# Nanobody substitutions against a Clostridiaceae CoA-binding protein

The target, a CoA-binding protein from Clostridiaceae: MDDKWYEAEDLMEFKNWVVAGNVMEPYKYAFRIMNALFRNGYNVHGLHPLDIHEDVARNFSEIKDKVDVLNLCVNPERGIEIVKDARAHGVDKVLAQPGARSSEIEEYCRNNGMAYVEGCTLVELGKL

The starting nanobody binder, numbered sequentially: EVQLVESGGGLVQPGGSLRLSCTASGMISILNVMGWYRQAPGNQRELAATIAIDGISKYADSVKGRFTISRDKNTVYLQMNSLKPEDTAVYYCHLRQMESYSPAEDYWGQGTQVTVSS

In silico complex, binder last:
């Protein structure tokens, strides 16, 4: 029996989010997710490992705010490094969007005390 | 600093229409929600309508079907049709935006009076 179990719906009770992905491209899901979280009252920051915009963090050390949930919207090869950075900064919950999911990330989360949840943030926000 | 400039208020008869506009200038974050709040004398400021940068809008129940909010970049419009005396209020443009690394900030316009009276 593990100590923490989350469904995607349960993660929506936490208000401080980071969306990792192409958050500055209007046609990308990461952009839509970040905007949907924000308009629904969540405290949200974007994250992308490249320097794509002055308002988008490159890593978790740049975020001076509380973070409850990492919403992972990148391919797993990029995602694993972001998840490791999140863990190093005390983030312990990951919501993996379609296309961001992998057994490697799931295993890393399990071995490092992080919740790994597969879901869709837009679907969960639609229930509100 | 962010500045919001409203226009379009005025006096109309019941059943009339008005169109409000508001332009945001200054350091505008790509992640923001603009909208309109209103305050009648003696009441608390209440939401009328909002629209996010991605075009998704929300309306208070009291204005649904009569008001339409729209947006062109940093300018927001409120088309108010079938106006009623209870719509009489000061209408404030509002912007809530993500700050780079800290909690979101709220910005308000100075307000524009809408009066619906015969």
């Amino acid at each position: 029996m593990d100590d923490k179990w989350y469904e995607a719906e349960d993660l929506m009770e936490f208000k401080n989010w980071v969306v990792a992905g192409n958050v500055m491209e209007p046609y990308k899901y990461a952009f839509r997710i970040m905007n949907a979280l924000f308009r629904n009252g969540y405290n949200v920051h974007g994250l992308h490992p490249l320097d794509i915009h002055e308002d988008v963090a490159r890593n978790f050390s740049e975020i001076k705010d509380k973070v409850d949930v990492l919403n992972l919207c990148v391919n797993p090869e990029r995602g694993i490094e972001i998840v490791k950075d999140a863990r190093a900064h005390g983030v312990d919950k990951v919501l993996a969007q379609p296309g961001a999911r992998s057994s490697e990330i799931e295993e890393y989360c399990r071995n490092n005390g992080m919740a790994y949840v597969e879901g869709c943030t837009l679907v969960e926000l639609g229930k509100l | 600093e962010v500045q919001l400039v409203e226009s379009g208020g005025g006096l109309v008869q019941p059943g009339g229409s008005l169109r409000l506009s508001c332009t945001a200038s200054g350091m505008i974050s790509i992640l923001n929600v603009m909208g309109w709040y209103r305050q009648a004398p003696g009441n608390q400021r209440e939401l009328a309508a909002t629209i996010a940068i991605d075009g998704i809008s929300k309306y208070a129940d009291s204005v649904k079907g009569r008001f339409t909010i729209s947006r062109d970049k940093n300018t927001v419009y409120l088309q108010m049709n079938s106006l009623k005396p209870e719509d009489t209020a000061v209408y404030y443009c509002h912007l809530r935006q993500m700050e780079s690394y800290s909690p979101a900030e709220d910005y308000w316009g100075q307000g524009t009076q809408v009066t619906v009276s015969s």

All structures and binding effects here are computed predictions, not measurements.

## Round 1: V33R + D54I

Is V33R + D54I predicted to improve binding, or is it a liability? It is a liability, and the starting design remains the running best. In that design, the binder's Val33 (CDR1) rests against target Phe38 and Arg39, while its Asp54 (CDR2) forms a salt bridge with that arginine. The variant cannot be placed reliably, so its contacts are unknown. Removing a negative charge and adding a positive one beside target Arg39 is a plausible cause.

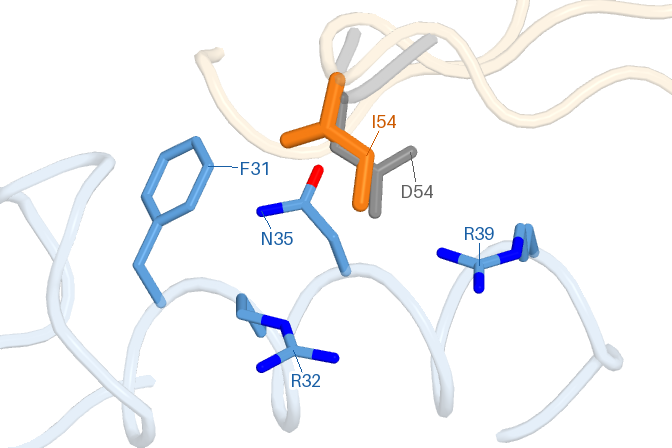
D54I near target Asn35 and Arg39, with the variant laid onto the earlier pose (old side chain gray, new orange, target blue). The close-ups each come from a single predicted structure, whose polar contacts are dashed; the discussion ignores those that don't recur across predictions.

## Round 2: I53V + M98R

Is it true that I53V + M98R would leave predicted binding unaffected? No, it rises, and this becomes the running best. In the binder's CDR3, Met98 lay against target Phe38. Arg98 instead hydrogen-bonds to target Asn43 and the Val44 backbone, touches His45 and forms a salt bridge with Asp65. Binder position 53 (CDR2) only grazes target Asn35 with either residue. The new polar contacts may explain the gain, though neither substitution is tested alone.

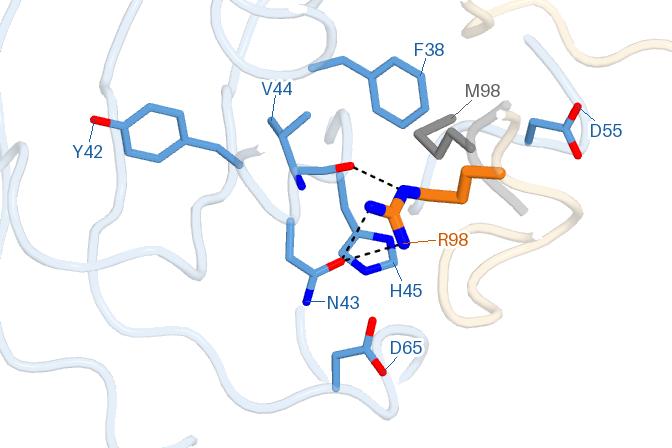
M98R among target Phe38, Asn43, Val44, His45 and Asp65.

## Round 3: L31V + R98M

Would L31V + R98M be a predicted gain or loss? Neither one, so the running best stays. In the binder's CDR1, Val31 touches target Met34, Asn35 and Phe38, as Leu31 did. Met98 trades the arginine's polar bonds for nonpolar contact with target Met34, Phe38 and Val44, while the binder's Glu99 and Ser100 gain backbone hydrogen bonds to target His45. The two arrangements appear comparable.

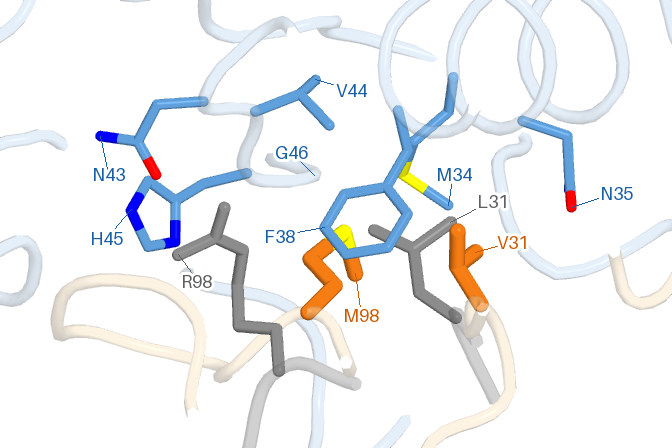
R98M and L31V near target Met34, Asn35, Phe38 and Val44.

## Round 4: N32M + A104D

Is complex formation predicted to be favored or disfavored by N32M + A104D? Disfavored, and both are dropped. Binder position 32 (CDR1) hardly reaches target Phe38 before or after. Ala104 (CDR3) sat against that ring, but Asp104 only brushes it, and the binder's Arg98 loses its salt bridge to target Asp65. A carboxylate probably suits the aromatic surface less well than a methyl group.

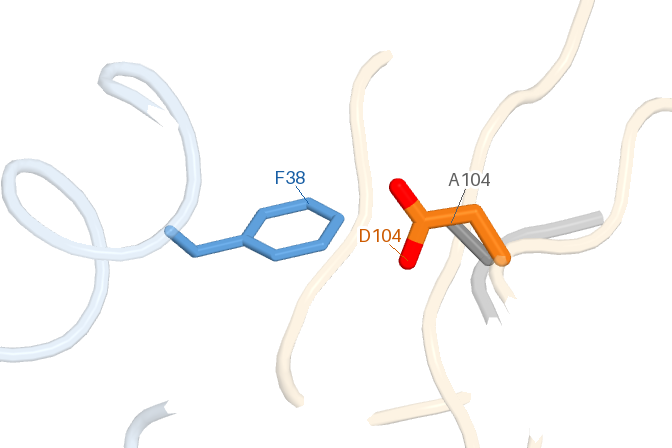
A104D beside target Phe38, with the old binder laid onto the new pose.

## Round 5: R98M + Y101V

Does R98M + Y101V improve predicted binding, or weaken it? It improves it, giving a new running best. The binder's Met98 again covers target Met34, Phe38 and Val44. Further along CDR3, Tyr101 touched target Ala57 and hydrogen-bonded to Glu62; Val101 nestles against target Glu62 and Ile63 and makes a backbone-to-backbone hydrogen bond with Lys64. The binder's Arg96 also gains a bond to the target's Tyr42 backbone. Since R98M was part of a neutral pair earlier, the compact valine may be what helps, perhaps by letting the backbones approach.

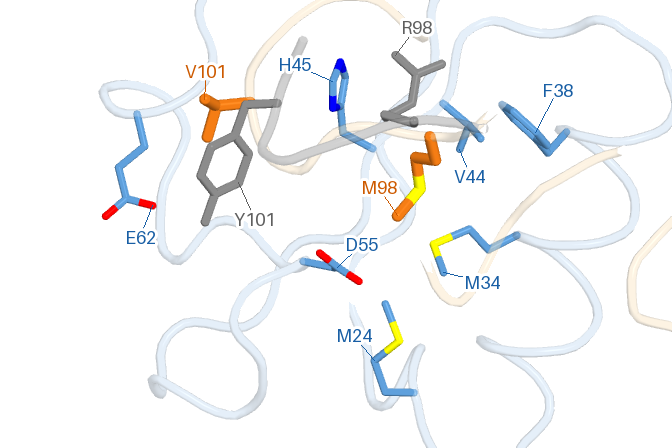
R98M and Y101V with target Met34, Phe38, Val44 and Glu62.

## Round 6: S100A + S102T

Would S100A + S102T leave computed binding unchanged? No, it rises, and both join the running best. Like the serine before it, the binder's Ala100 touches target Asp55 and hydrogen-bonds to His45 through its backbone, which needs no hydroxyl. Thr102 stays peripheral, skimming target Lys64 as well as His45 and Asp65. These nearly identical CDR3 contacts do not explain the gain.

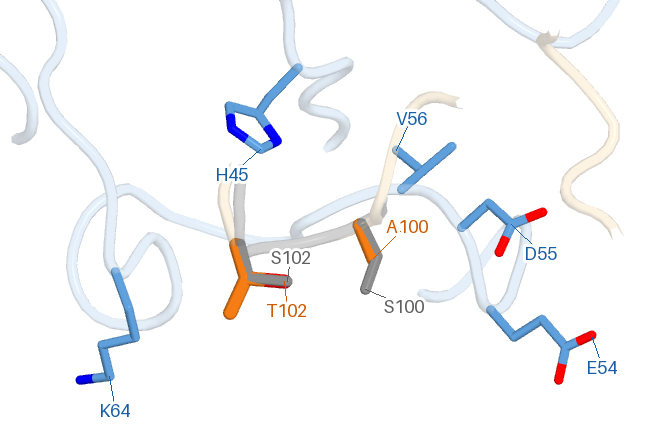
S100A and S102T near target His45, Asp55 and Lys64.

## Round 7: I30L + A52L

Is I30L + A52L expected to be a gain or a loss? A large loss, so the running best stands. The binder's Ile30 (CDR1) lay against target Met24, His53 and Asp55, with a backbone hydrogen bond to the last; Leu30 loses that bond and only grazes them. Leu52 (CDR2) touches target Arg39 as alanine did, but the binder's Val33 loses that arginine and its Ala104 loses target Phe38. The bulkier Leu52 may push its neighbors away, though either substitution could be responsible.

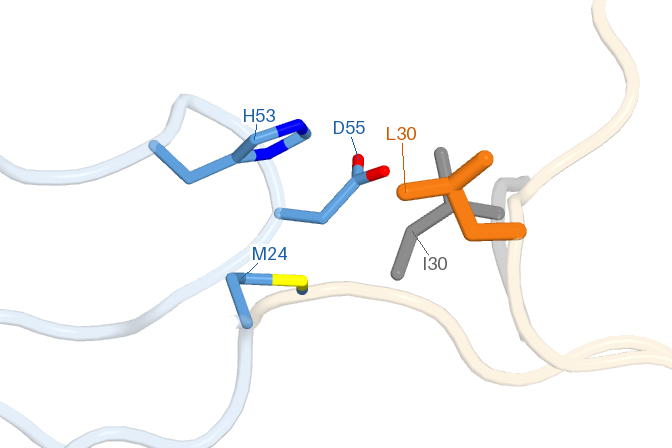
I30L beside target Met24, His53 and Asp55.

## Round 8: I30E + V101A

Does the prediction favor or disfavor the complex with I30E + V101A? It strongly disfavors it, and neither is kept. The binder's Glu30 retains contact with target Met24 and His53 and the backbone bond to Asp55, but brings a negative charge near that aspartate. Ala101 keeps its backbone bond to target Lys64 while losing valine's contact with Glu62 and Ile63. Charge repulsion and lost packing are both plausible causes.

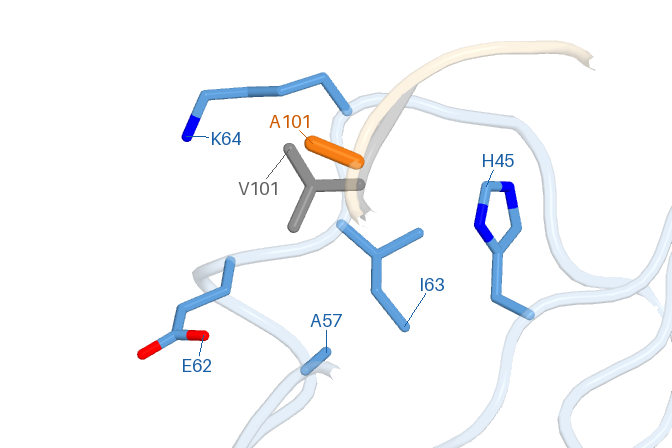
V101A near target Glu62, Ile63 and Lys64.

## Round 9: L31I + E99R

Is L31I + E99R modelled as an improvement or a liability? An improvement, and it becomes the running best. The binder's Ile31 keeps leucine's contacts with target Met34, Asn35 and Phe38 and adds Phe31. Its neighbor Ile30 also reaches target Phe31, leaving His53 and Asp55, while binder Ala100 and Val101 gain target Val56 and Ala57, respectively. Arg99 (CDR3) makes the same backbone bond to target His45 as glutamate did. Fuller nonpolar packing may help, as may reversing a charge near the target's acidic loop.

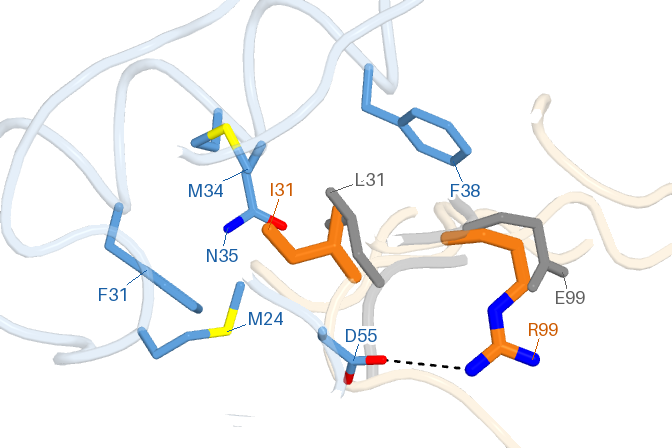
L31I and E99R with target Phe31, Met34, Asn35, Phe38 and Asp55.

## Round 10: Q97K + M98R

Is it true that Q97K + M98R would leave predicted binding unaffected? Yes, essentially, and the running best is retained. Binder position 97 (CDR3) scarcely meets target Phe38 either way. Arg98 keeps methionine's contact with target Met34 and Phe38, loses Val44 and hydrogen-bonds to the Asp55 backbone. Arginine's long aliphatic stem can apparently stand in for methionine.

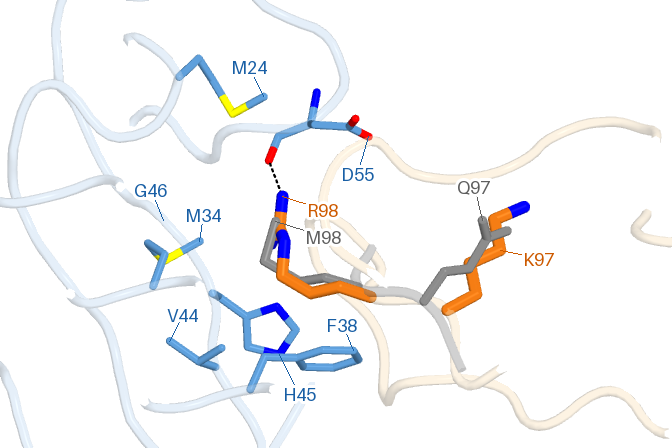
M98R and Q97K near target Met34, Phe38, Val44 and Asp55.

## Round 11: I31F + R96V

Would I31F + R96V be a gain or a loss for modelled binding? A large loss, and both are discarded. The binder's new Phe31 reaches target Val23 and Met24 but gives up Phe38. In CDR3, Arg96 hydrogen-bonded to the backbone of target Phe38 and Tyr42; Val96 still touches Phe38 but has no side-chain donor. The missing bonds, the shifted CDR1 packing or both could account for the drop.

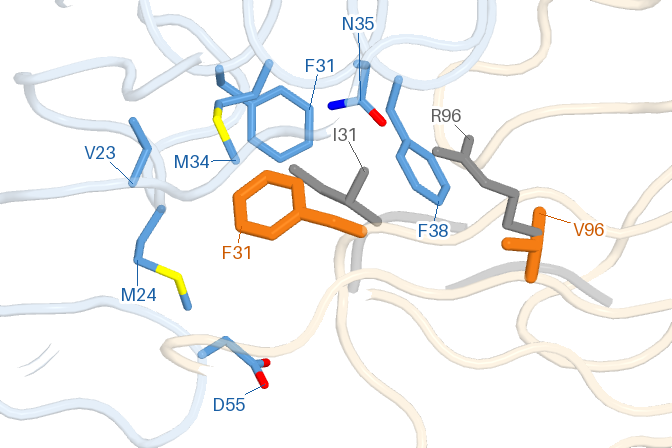
I31F and R96V with target Val23, Met24, Phe31 and Phe38.

## Round 12: I30R + I56V

Is predicted complex formation favored or disfavored by I30R + I56V? Neither, so the running best is unchanged. The binder's Arg30 keeps target Met24 and exchanges Phe31 for His53 and a backbone bond to Asp55. Val56 (CDR2) leans on target Arg39 as isoleucine did. Glu30 made similar contacts in a much poorer variant, which hints that charge matters here, although V101A accompanied it.

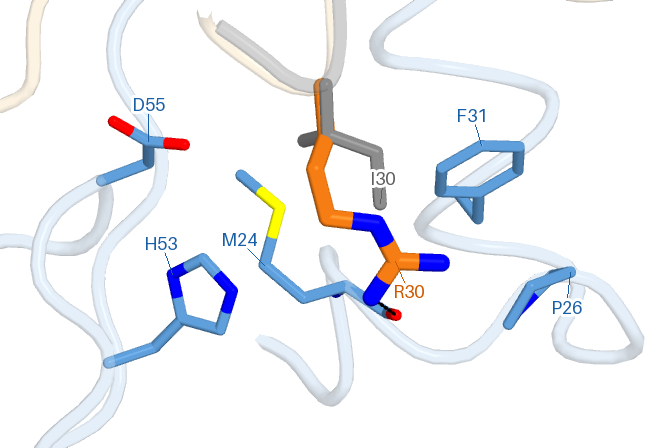
I30R among target Met24, Phe31, His53 and Asp55.

## Round 13: I56V + Q97K

Does I56V + Q97K improve predicted binding, or is it a liability? Neither; it is neutral and is not carried forward. The binder's Val56 preserves contact with target Arg39, and Lys97 remains marginal to target Phe38. Binder Met98 slips off target Val44 without evident cost. Both substitutions have now appeared in different neutral pairs, suggesting that each is tolerated.

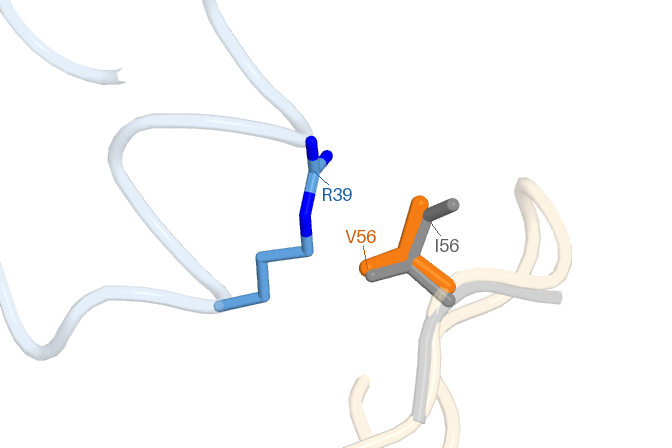
I56V beside target Arg39.

## Round 14: R96Y + P103N

Would R96Y + P103N leave expected binding as it is? No, it drops sharply, and the running best holds. The binder's Tyr96 touches target Phe38 but loses arginine's bonds to the Phe38 and Tyr42 backbone. Asn103 (CDR3) replaces proline's packing against target Asp65 with a backbone hydrogen bond. Losing Arg96 is again a likely cause, though removing proline may also loosen the loop.

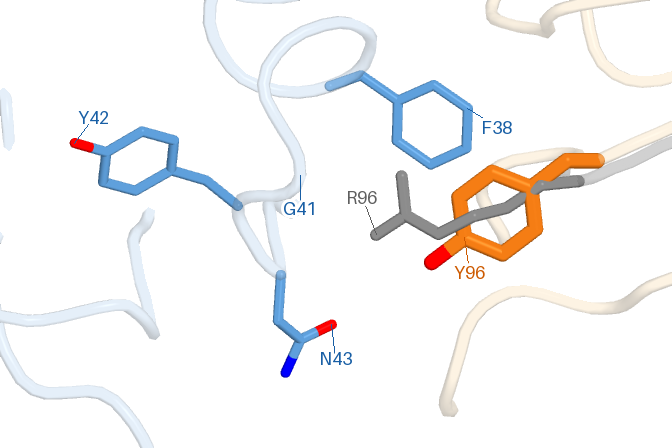
R96Y near target Phe38, Gly41 and Tyr42.

## Round 15: M98I + P103L

Is M98I + P103L a computed gain or loss? A loss, so neither is adopted. The binder's Ile98 keeps target Phe38 and picks up Met24, but leaves Met34 and Val44. Leu103 still touches target Asp65 and adds a backbone bond to it. New hydrogen bonds from binder Ser29 to target Asp55 and binder Lys58 to target Asn40 do not compensate. Position 98 may need a long, flexible chain, or the loop may depend on proline's rigidity.

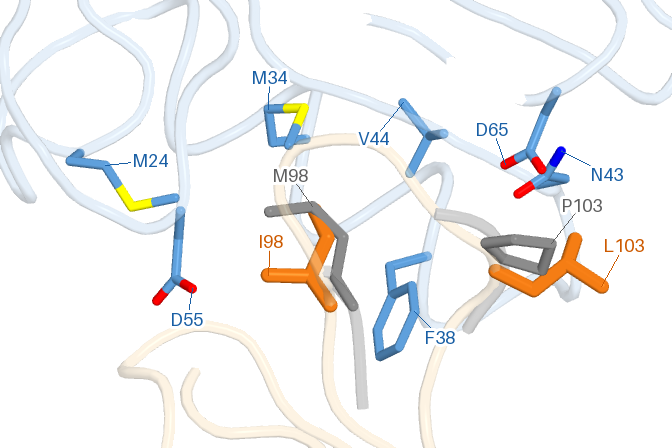
M98I and P103L with target Met24, Met34, Phe38, Val44 and Asp65.

## Round 16: D54S + R96H

Is the modelled complex favored or disfavored by D54S + R96H? Heavily disfavored, and the running best stays. The binder's Ser54 loses aspartate's salt bridge to target Arg39 and most of its contact with Asn35. His96, like valine and tyrosine, touches target Phe38 without the backbone bonds. Arginine's reach and hydrogen-bond donors seem hard to replace, though the broken salt bridge may share the blame.

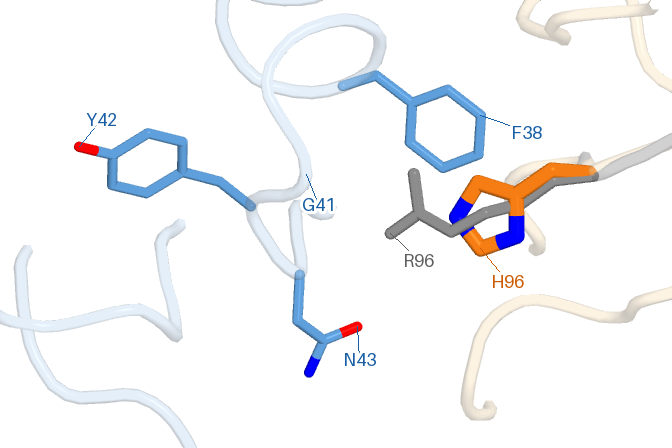
R96H near target Phe38, Gly41 and Tyr42.

## The overall best design

The round 9 design is the overall best, predicted to bind far better than the start and with a confidently modelled interface. It carries L31I + I53V + E99R + S100A + Y101V + S102T, with position 98 back at methionine.

Its sequence: EVQLVESGGGLVQPGGSLRLSCTASGMISIINVMGWYRQAPGNQRELAATIAVDGISKYADSVKGRFTISRDKNTVYLQMNSLKPEDTAVYYCHLRQMRAVTPAEDYWGQGTQVTVSS

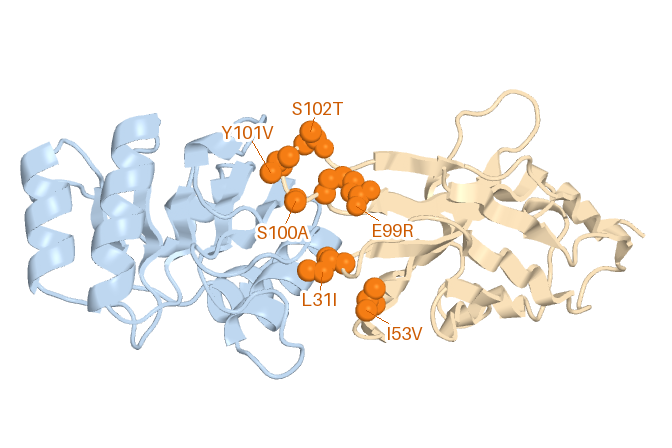
The whole final complex, target pale blue and binder pale orange, with side chains that differ from the start as orange spheres.

## What the predictions favor

The predictions favor nonpolar cover for the target helix bearing Phe31, Met34 and Phe38, supplied by binder Ile30, Ile31, Val33, Met98 and Ala104. Arginine is tolerated at 30 and 98. They also favor binder Arg96 bonding to the target's Phe38 and Tyr42 backbone, and binder Asp54 pairing with target Arg39, flanked by a small Ala52 and isoleucine or valine at 56. In CDR3, the backbone of Arg99 and Ala100 holds target His45, compact Val101 fits against target Glu62 and Ile63 while bonding to Lys64, and Pro103 meets target Asp65.

Because substitutions came in pairs, the cautions are inferences. Above all, avoid replacing binder Arg96 or Asp54. Be wary of acidic residues at 30 or 104, leucine at 30, bulk at 31 or 52, arginine at 33, isoleucine at 98, alanine at 101, and losing Pro103.